The site on this bacterial SnoaL-like domain-containing protein posed a problem of mixed chemistry: its aromatic and aliphatic side chains were interspersed with acids, amides and hydroxyls, so a nanobody covering the greasy surface would also have to accommodate polar groups. All structures and changes in binding were predicted computationally, and none was measured.

Target sequence: MTKQEFKAMLDTLAADWEQKKYDHAASFFAVDVKYGDPIRYQFTSRPELLAFFRNDEGYDQRTVWHTVLFDQELQIGVVEYTYEGTHRYHGMVLIRISGKEITHWREYQHISPLAWEEFVGVTKF

Starting nanobody: QVQLQESGGGLVQAGGSLRLSCAASGSTSSILVMDWDRQAPGKQRELVATILDDGTTFYADSVKGRFTISRDNAKNTVYLQMNSLKPEDTAVYYCNAEVFPSALGGYNYWGQGTQVTVSS

Here is the predicted structure of the unmutated complex.
Amino acid sequence: MTKQEFKAMLDTLAADWEQKKYDHAASFFAVDVKYGDPIRYQFTSRPELLAFFRNDEGYDQRTVWHTVLFDQELQIGVVEYTYEGTHRYHGMVLIRISGKEITHWREYQHISPLAWEEFVGVTKF
Amino acid sequence: QVQLQESGGGLVQAGGSLRLSCAASGSTSSILVMDWDRQAPGKQRELVATILDDGTTFYADSVKGRFTISRDNAKNTVYLQMNSLKPEDTAVYYCNAEVFPSALGGYNYWGQGTQVTVSS
Repeated sequence: MTKQEFKAMLDTLAADWEQKKYDHAASFFAVDVKYGDPIRYQFTSRPELLAFFRNDEGYDQRTVWHTVLFDQELQIGVVEYTYEGTHRYHGMVLIRISGKEITHWREYQHISPLAWEEFVGVTKF
Repeated sequence: QVQLQESGGGLVQAGGSLRLSCAASGSTSSILVMDWDRQAPGKQRELVATILDDGTTFYADSVKGRFTISRDNAKNTVYLQMNSLKPEDTAVYYCNAEVFPSALGGYNYWGQGTQVTVSS
């Protein structure tokens, strides 16, 4: 996968989630995907991940990608984001690709009422 | 999966107090944040109080200084202590938990609500 393809996939994922197209969003993930947050949860398959996606009944929601880094040799991405829904949170995701599928998705996030610019403050670049 | 059960609502005179409880069960370690929301007849649901997994709290301006949200982790229960109650506080109060936070969204569970009625 190229950096351009990786960015396009992220934009499609954000659009799918906002439009509640969960089956299409889940199709970007390997059948044996490892998806989670080290503090709170882990999903270990596409079917489990899709079940999680389908249980979304929140407010209107959207995700904005800020920093998008992708190493084409390693097929590893690092992405910073803001999620807006019932609550706002900001986070970072480490993503591994094999072929055209996400095999690993590990993230960390923090709930905050601050807009992204204020949240990152002087560390913005 | 998370299940939420509210209790503690009732009828109280203005100036009185009530304590609401929300017992959480299931995958409670996945909870990012818990809220108390309320909905008065003919009005939209509004956020009242929030407690984060690190214990940080937030309040709507209309309840600051009168309401206190707290958590008992041993019981997986969140409380709303409501003091100096006003007729304007009359509403159905709902517990909410957001779990499994992700860049692709979180998952919200809602309780069925408990009625609070404040008479003048």

Residues were numbered sequentially along each chain, without an antibody numbering scheme. All swaps were in the binder, and each mutant was built from and compared with the current lead, initially the starting nanobody.

The first mutant combined F100V and N108L in CDR3. F100 had rested against target Y41, F43 and F52, while N108 had hydrogen-bonded to target T86. The mutant scored far below the start and gave no reliable model of the complex. Losing an aromatic ring, a polar side chain or both may have been responsible.

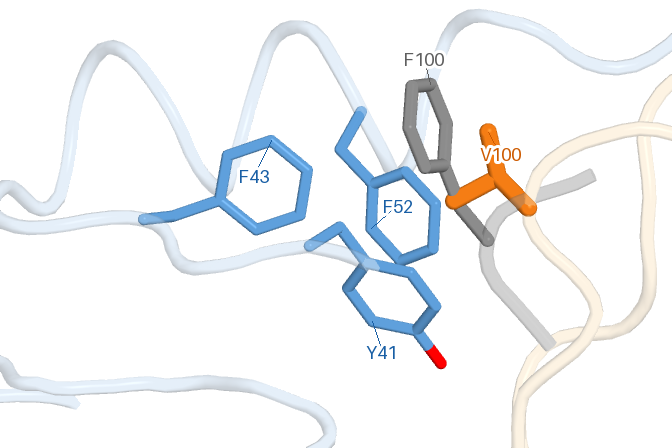
F100V is shown with target Y41, F43 and F52, the old side chain in gray, the new in orange and target residues in blue. Dashes in these pictures mark polar contacts in a single prediction; some don't hold up in repeat predictions, and the text doesn't count them.

V33N in CDR1 was paired with G106D in CDR3. V33 had touched target H87 and I111, and the backbone of G106 had bonded to target Y89. The calculation strongly disfavored the pair. No trustworthy pose emerged, so the costs of a polar amide near I111 and of a new negative charge could not be separated.

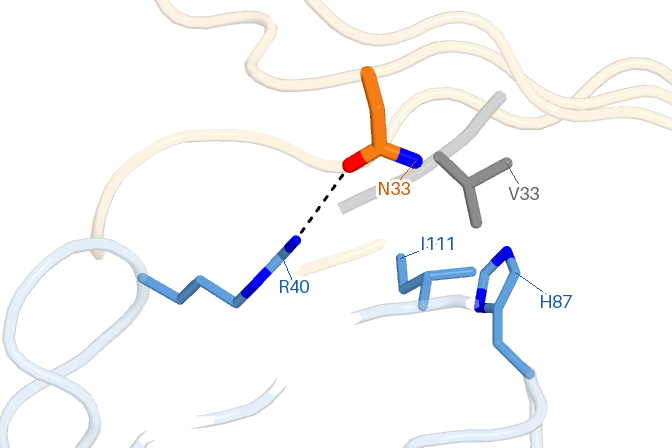
V33N is shown with target R40, H87 and I111.

G106R alone replaced the same glycine, whose link to target Y89 had been through its backbone. It scored above the start and became the current lead. The arginine lay against target Y83 and Y89 and hydrogen-bonded to target Q109. A long side chain with a flat, positively charged tip probably suited the tyrosine rings while reaching a polar partner.

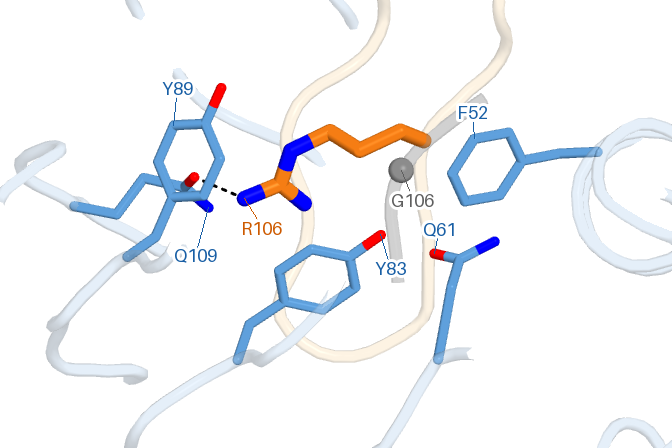
G106R is shown with target F52, Q61, Y83, Y89 and Q109.

L32N in CDR1 came with S102T and R106G in CDR3. L32 had contacted target R40 and Y89, S102 had bonded to target Y35 and E107, and R106 had lain against the tyrosine pair. This mutant was far inferior by the score. N32 bonded to Y89, but T102 lost the E107 bond and G106 offered only backbone bonds, to target Q61 and Y83. Binder P101 also lost packing against target R40, Y41 and Q109, suggesting that the loop had shifted.

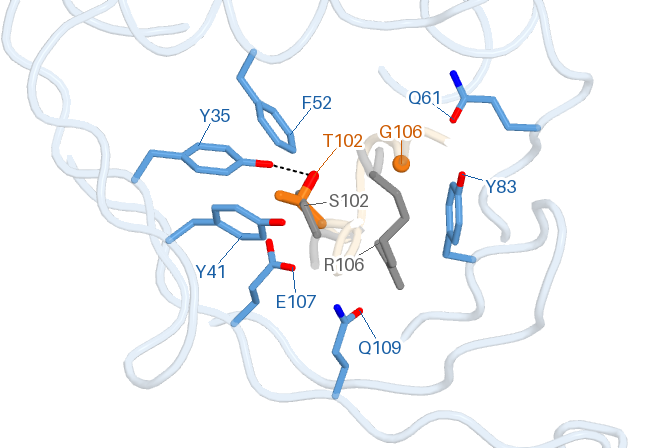
S102T and R106G are shown with target Y35, Q61, Y83 and E107.

S29Y and L32T in CDR1 were combined with F100H. S29 had only grazed target R40, L32 had leaned on target R40 and Y89, and F100 had met target Y41, F43 and F52. The calculation favored the mutant, and all three swaps entered the current lead. Y29 bonded to the backbone of target I39, T32 kept the leucine's contacts while adding a bond to Y89, and H100 retained only Y41. The added hydrogen bonds may have outweighed the reduced packing, although no swap was isolated.

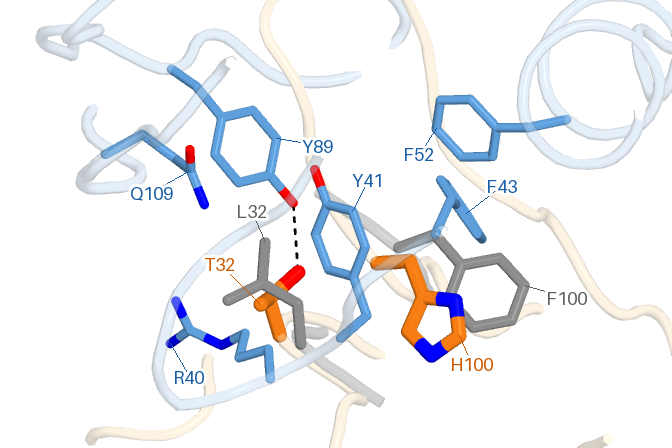
F100H and L32T are shown with target R40, Y41, F43, F52 and Y89.

T32F was then joined by Y107N in CDR3. T32 had touched target R40 and Y89, bonding to the latter, and Y107 had rested on target F52 and N55. The result scored below the current lead. F32 kept the packing but had no hydroxyl for the Y89 bond, a possible cost. N107 stayed against F52 and N55 and bonded to their backbones.

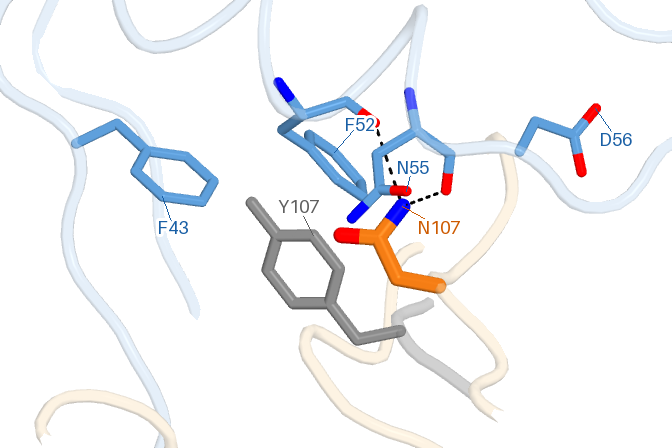
Y107N is shown with target F43, F52, N55 and D56.

L52D in CDR2 accompanied H100Y and G105S in CDR3. L52 had covered target I111, H100 had touched target Y41, and G105 had brushed target W17, F52, Q61 and Y83. The combination was heavily disfavored by the calculation and could not be placed with confidence. A carboxylate beside isoleucine or crowding within the loop could each have contributed.

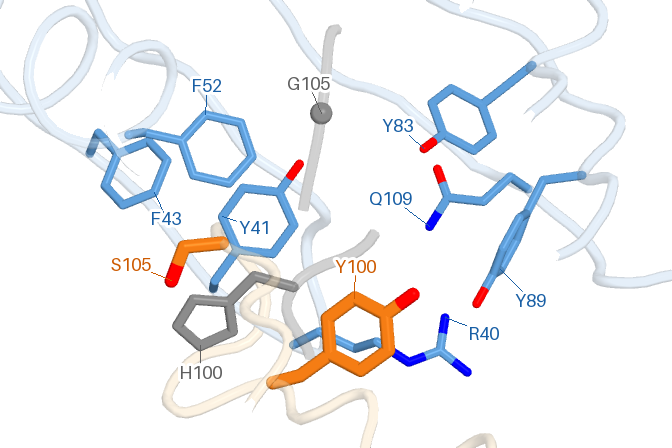
H100Y and G105S, laid onto the earlier pose, are shown with target Y41, F52 and Y83.

Another mutant carried T32F, H100V and Y107N, replacing side chains that had met target R40 and Y89, Y41, and F52 and N55, respectively. It scored about level with the current lead, which was retained. V100 reached target Y41, F43 and F52, N107 added a bond to N55 alongside its backbone bonds, and binder Y29 settled against Y41 and F43. These gains may have offset the missing bond from position 32 to Y89.

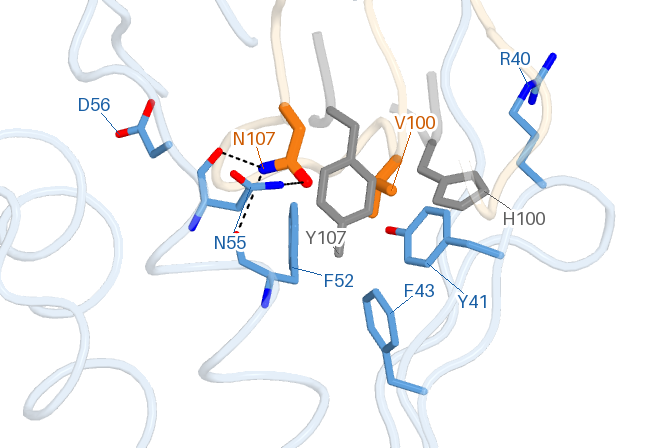
Y107N and H100V are shown with target Y41, F43, F52 and N55.

H100V by itself removed the imidazole that had rested on target Y41. The mutant scored far below the current lead, with no dependable pose. Since valine had been tolerated alongside T32F and Y107N, its effect apparently depended on the rest of the binder.

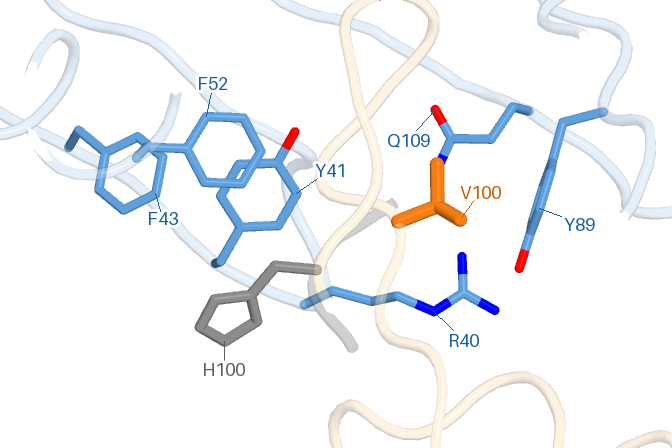
H100V, laid onto the earlier pose, is shown with target R40, Y41, F43 and F52.

H100V and Y107N together altered the contacts with target Y41, F52 and N55. This pair was markedly inferior by the score. Both new residues made the same contacts as when T32F had been present, so those did not explain the outcome. Binder T32, however, lost its hold on target Y89.

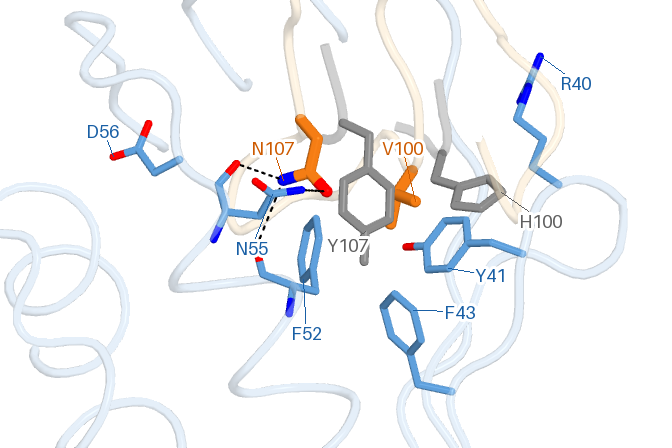
Y107N and H100V are shown with target Y41, F52, N55 and D56.

T32F alone replaced the threonine that had touched target R40 and bonded to target Y89. The calculation disfavored it by a wide margin. F32 contacted only R40, and the salt bridge from binder D53 to R40 disappeared, perhaps because the bulky ring displaced the binder. T32F and H100V were thus each costly alone yet tolerated together with Y107N: their predicted effects were not additive.

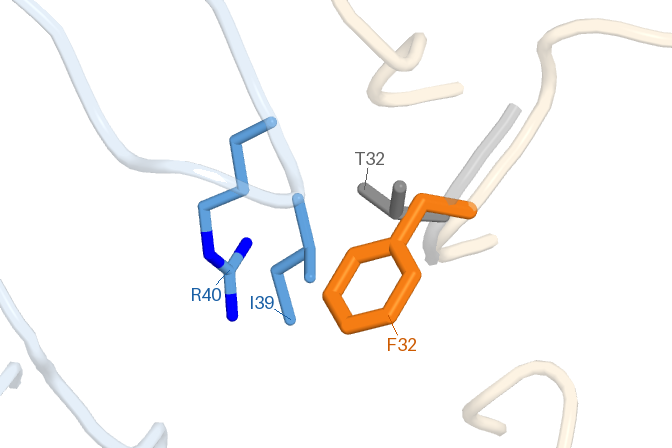
T32F is shown with target I39 and R40, the old binder laid onto the new pose.

R106G alone removed the arginine that, in the current lead, both lay against and bonded to target Y83 and Y89. The reversion scored far below that lead and yielded no credible pose. Together with the earlier gain from G106R, this suggested that the side chain helped to seat CDR3.

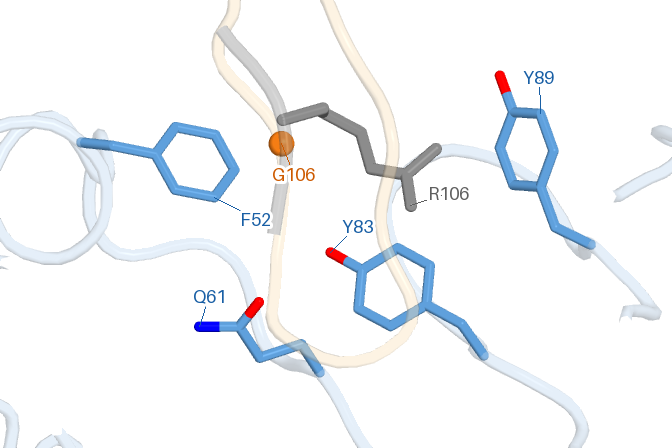
R106G is shown with target F52, Q61, Y83 and Y89.

S30D in CDR1 was combined with P101M in CDR3. S30 had bonded to the backbone of target R40, and P101 had nestled against target R40, Y89 and Q109, with backbone bonds to target Y41 and Q109. The mutant was inferior by the score. D30 touched R40 without forming a salt bridge. M101 kept the backbone bonds and reached target I111, but binder T32 and E98 lost their bonds to Y89, possibly displaced by the longer side chain.

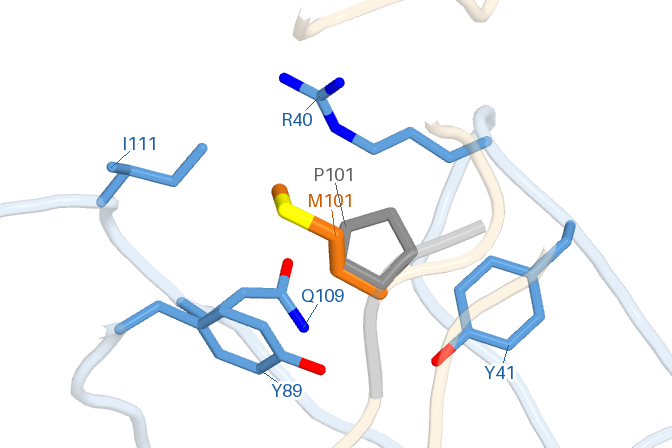
P101M is shown with target R40, Y41, Y89, Q109 and I111.

L104F enlarged a CDR3 residue that had sat among target L13, W17, F53 and W105, its backbone bonded to W17. The swap was strongly disfavored by the calculation. F104 touched target W17, W65 and W105 but lost L13, F53 and the backbone bond. A rigid, flat ring probably could not settle into the pocket as the branched leucine had.

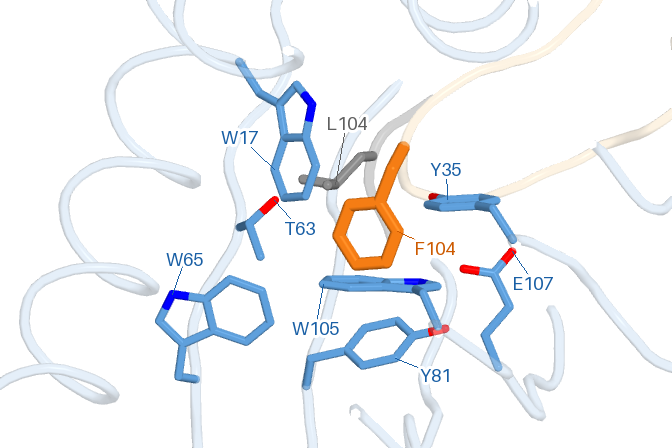
L104F is shown with target W17, W65 and W105.

F58S in CDR2 was paired with Y107N. F58 had contacted target P113, and Y107 had rested on target F52 and N55. The mutant scored above the current lead and replaced it. S58 had no consistent partner, N107 touched only F52, and T32 lost its bond to target Y89. Elsewhere, binder framework residue D37 met target Y59, and binder R45 formed a salt bridge with target E57. Trimming the rings may have allowed this rearrangement, but neither swap was tested alone.

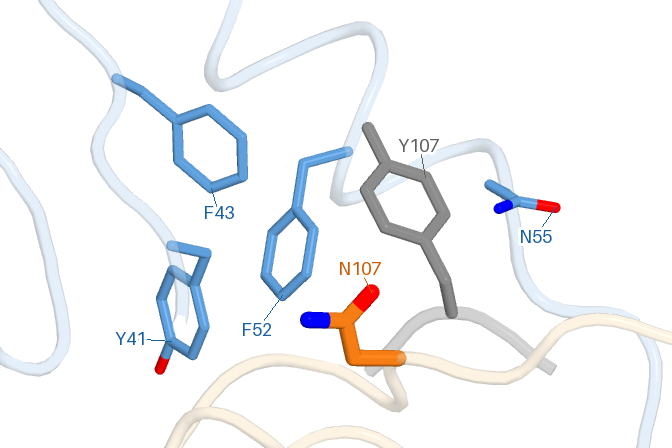
Y107N is shown with target Y41, F43, F52 and N55.

This mutant was the best overall, scoring far above the start with a confidently modelled interface. It carried S29Y, L32T, F58S, F100H, G106R and Y107N.

Final nanobody: QVQLQESGGGLVQAGGSLRLSCAASGSTYSITVMDWDRQAPGKQRELVATILDDGTTSYADSVKGRFTISRDNAKNTVYLQMNSLKPEDTAVYYCNAEVHPSALGRNNYWGQGTQVTVSS

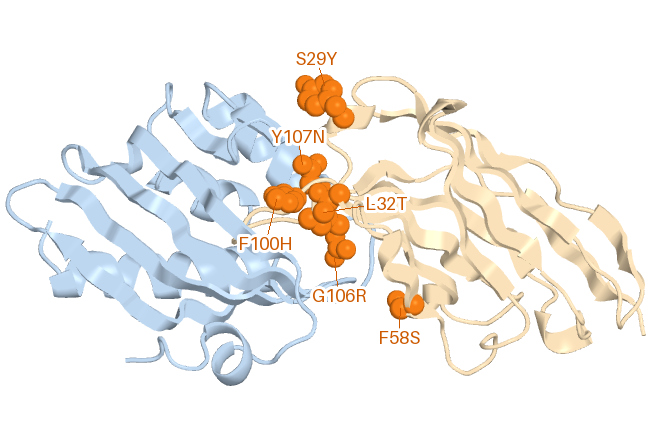
The final complex is shown with the target in pale blue, the binder in pale orange and side chains differing from the start as orange spheres.

Overall, the predictions favored a CDR3 that combined hydrophobic fit with polar anchors. Binder L104 filled the pocket of target L13, W17, F53, W65 and W105, where leucine was preferred to phenylalanine. Beside it, binder P101, S102 and A103 supplied hydrogen bonds to target Y35, Y41, T63, E107 and Q109, and mutants enlarging positions 101 or 102 fared worse, though always with other swaps. Arginine was clearly preferred to glycine at binder position 106. In the final model it had left the tyrosines for the acidic target loop spanning D56 to Q61, which the framework also engaged.

Around this core, the favored design placed histidine at position 100 against target D37, R40 and Q109, a small threonine at 32 against target Y89, and aliphatic side chains at 33 and 52 against target H87 and I111. The calculations argued against a ring at 104, glycine at 106, and T32F or H100V made singly, and they showed that a swap's predicted value could change with its companions.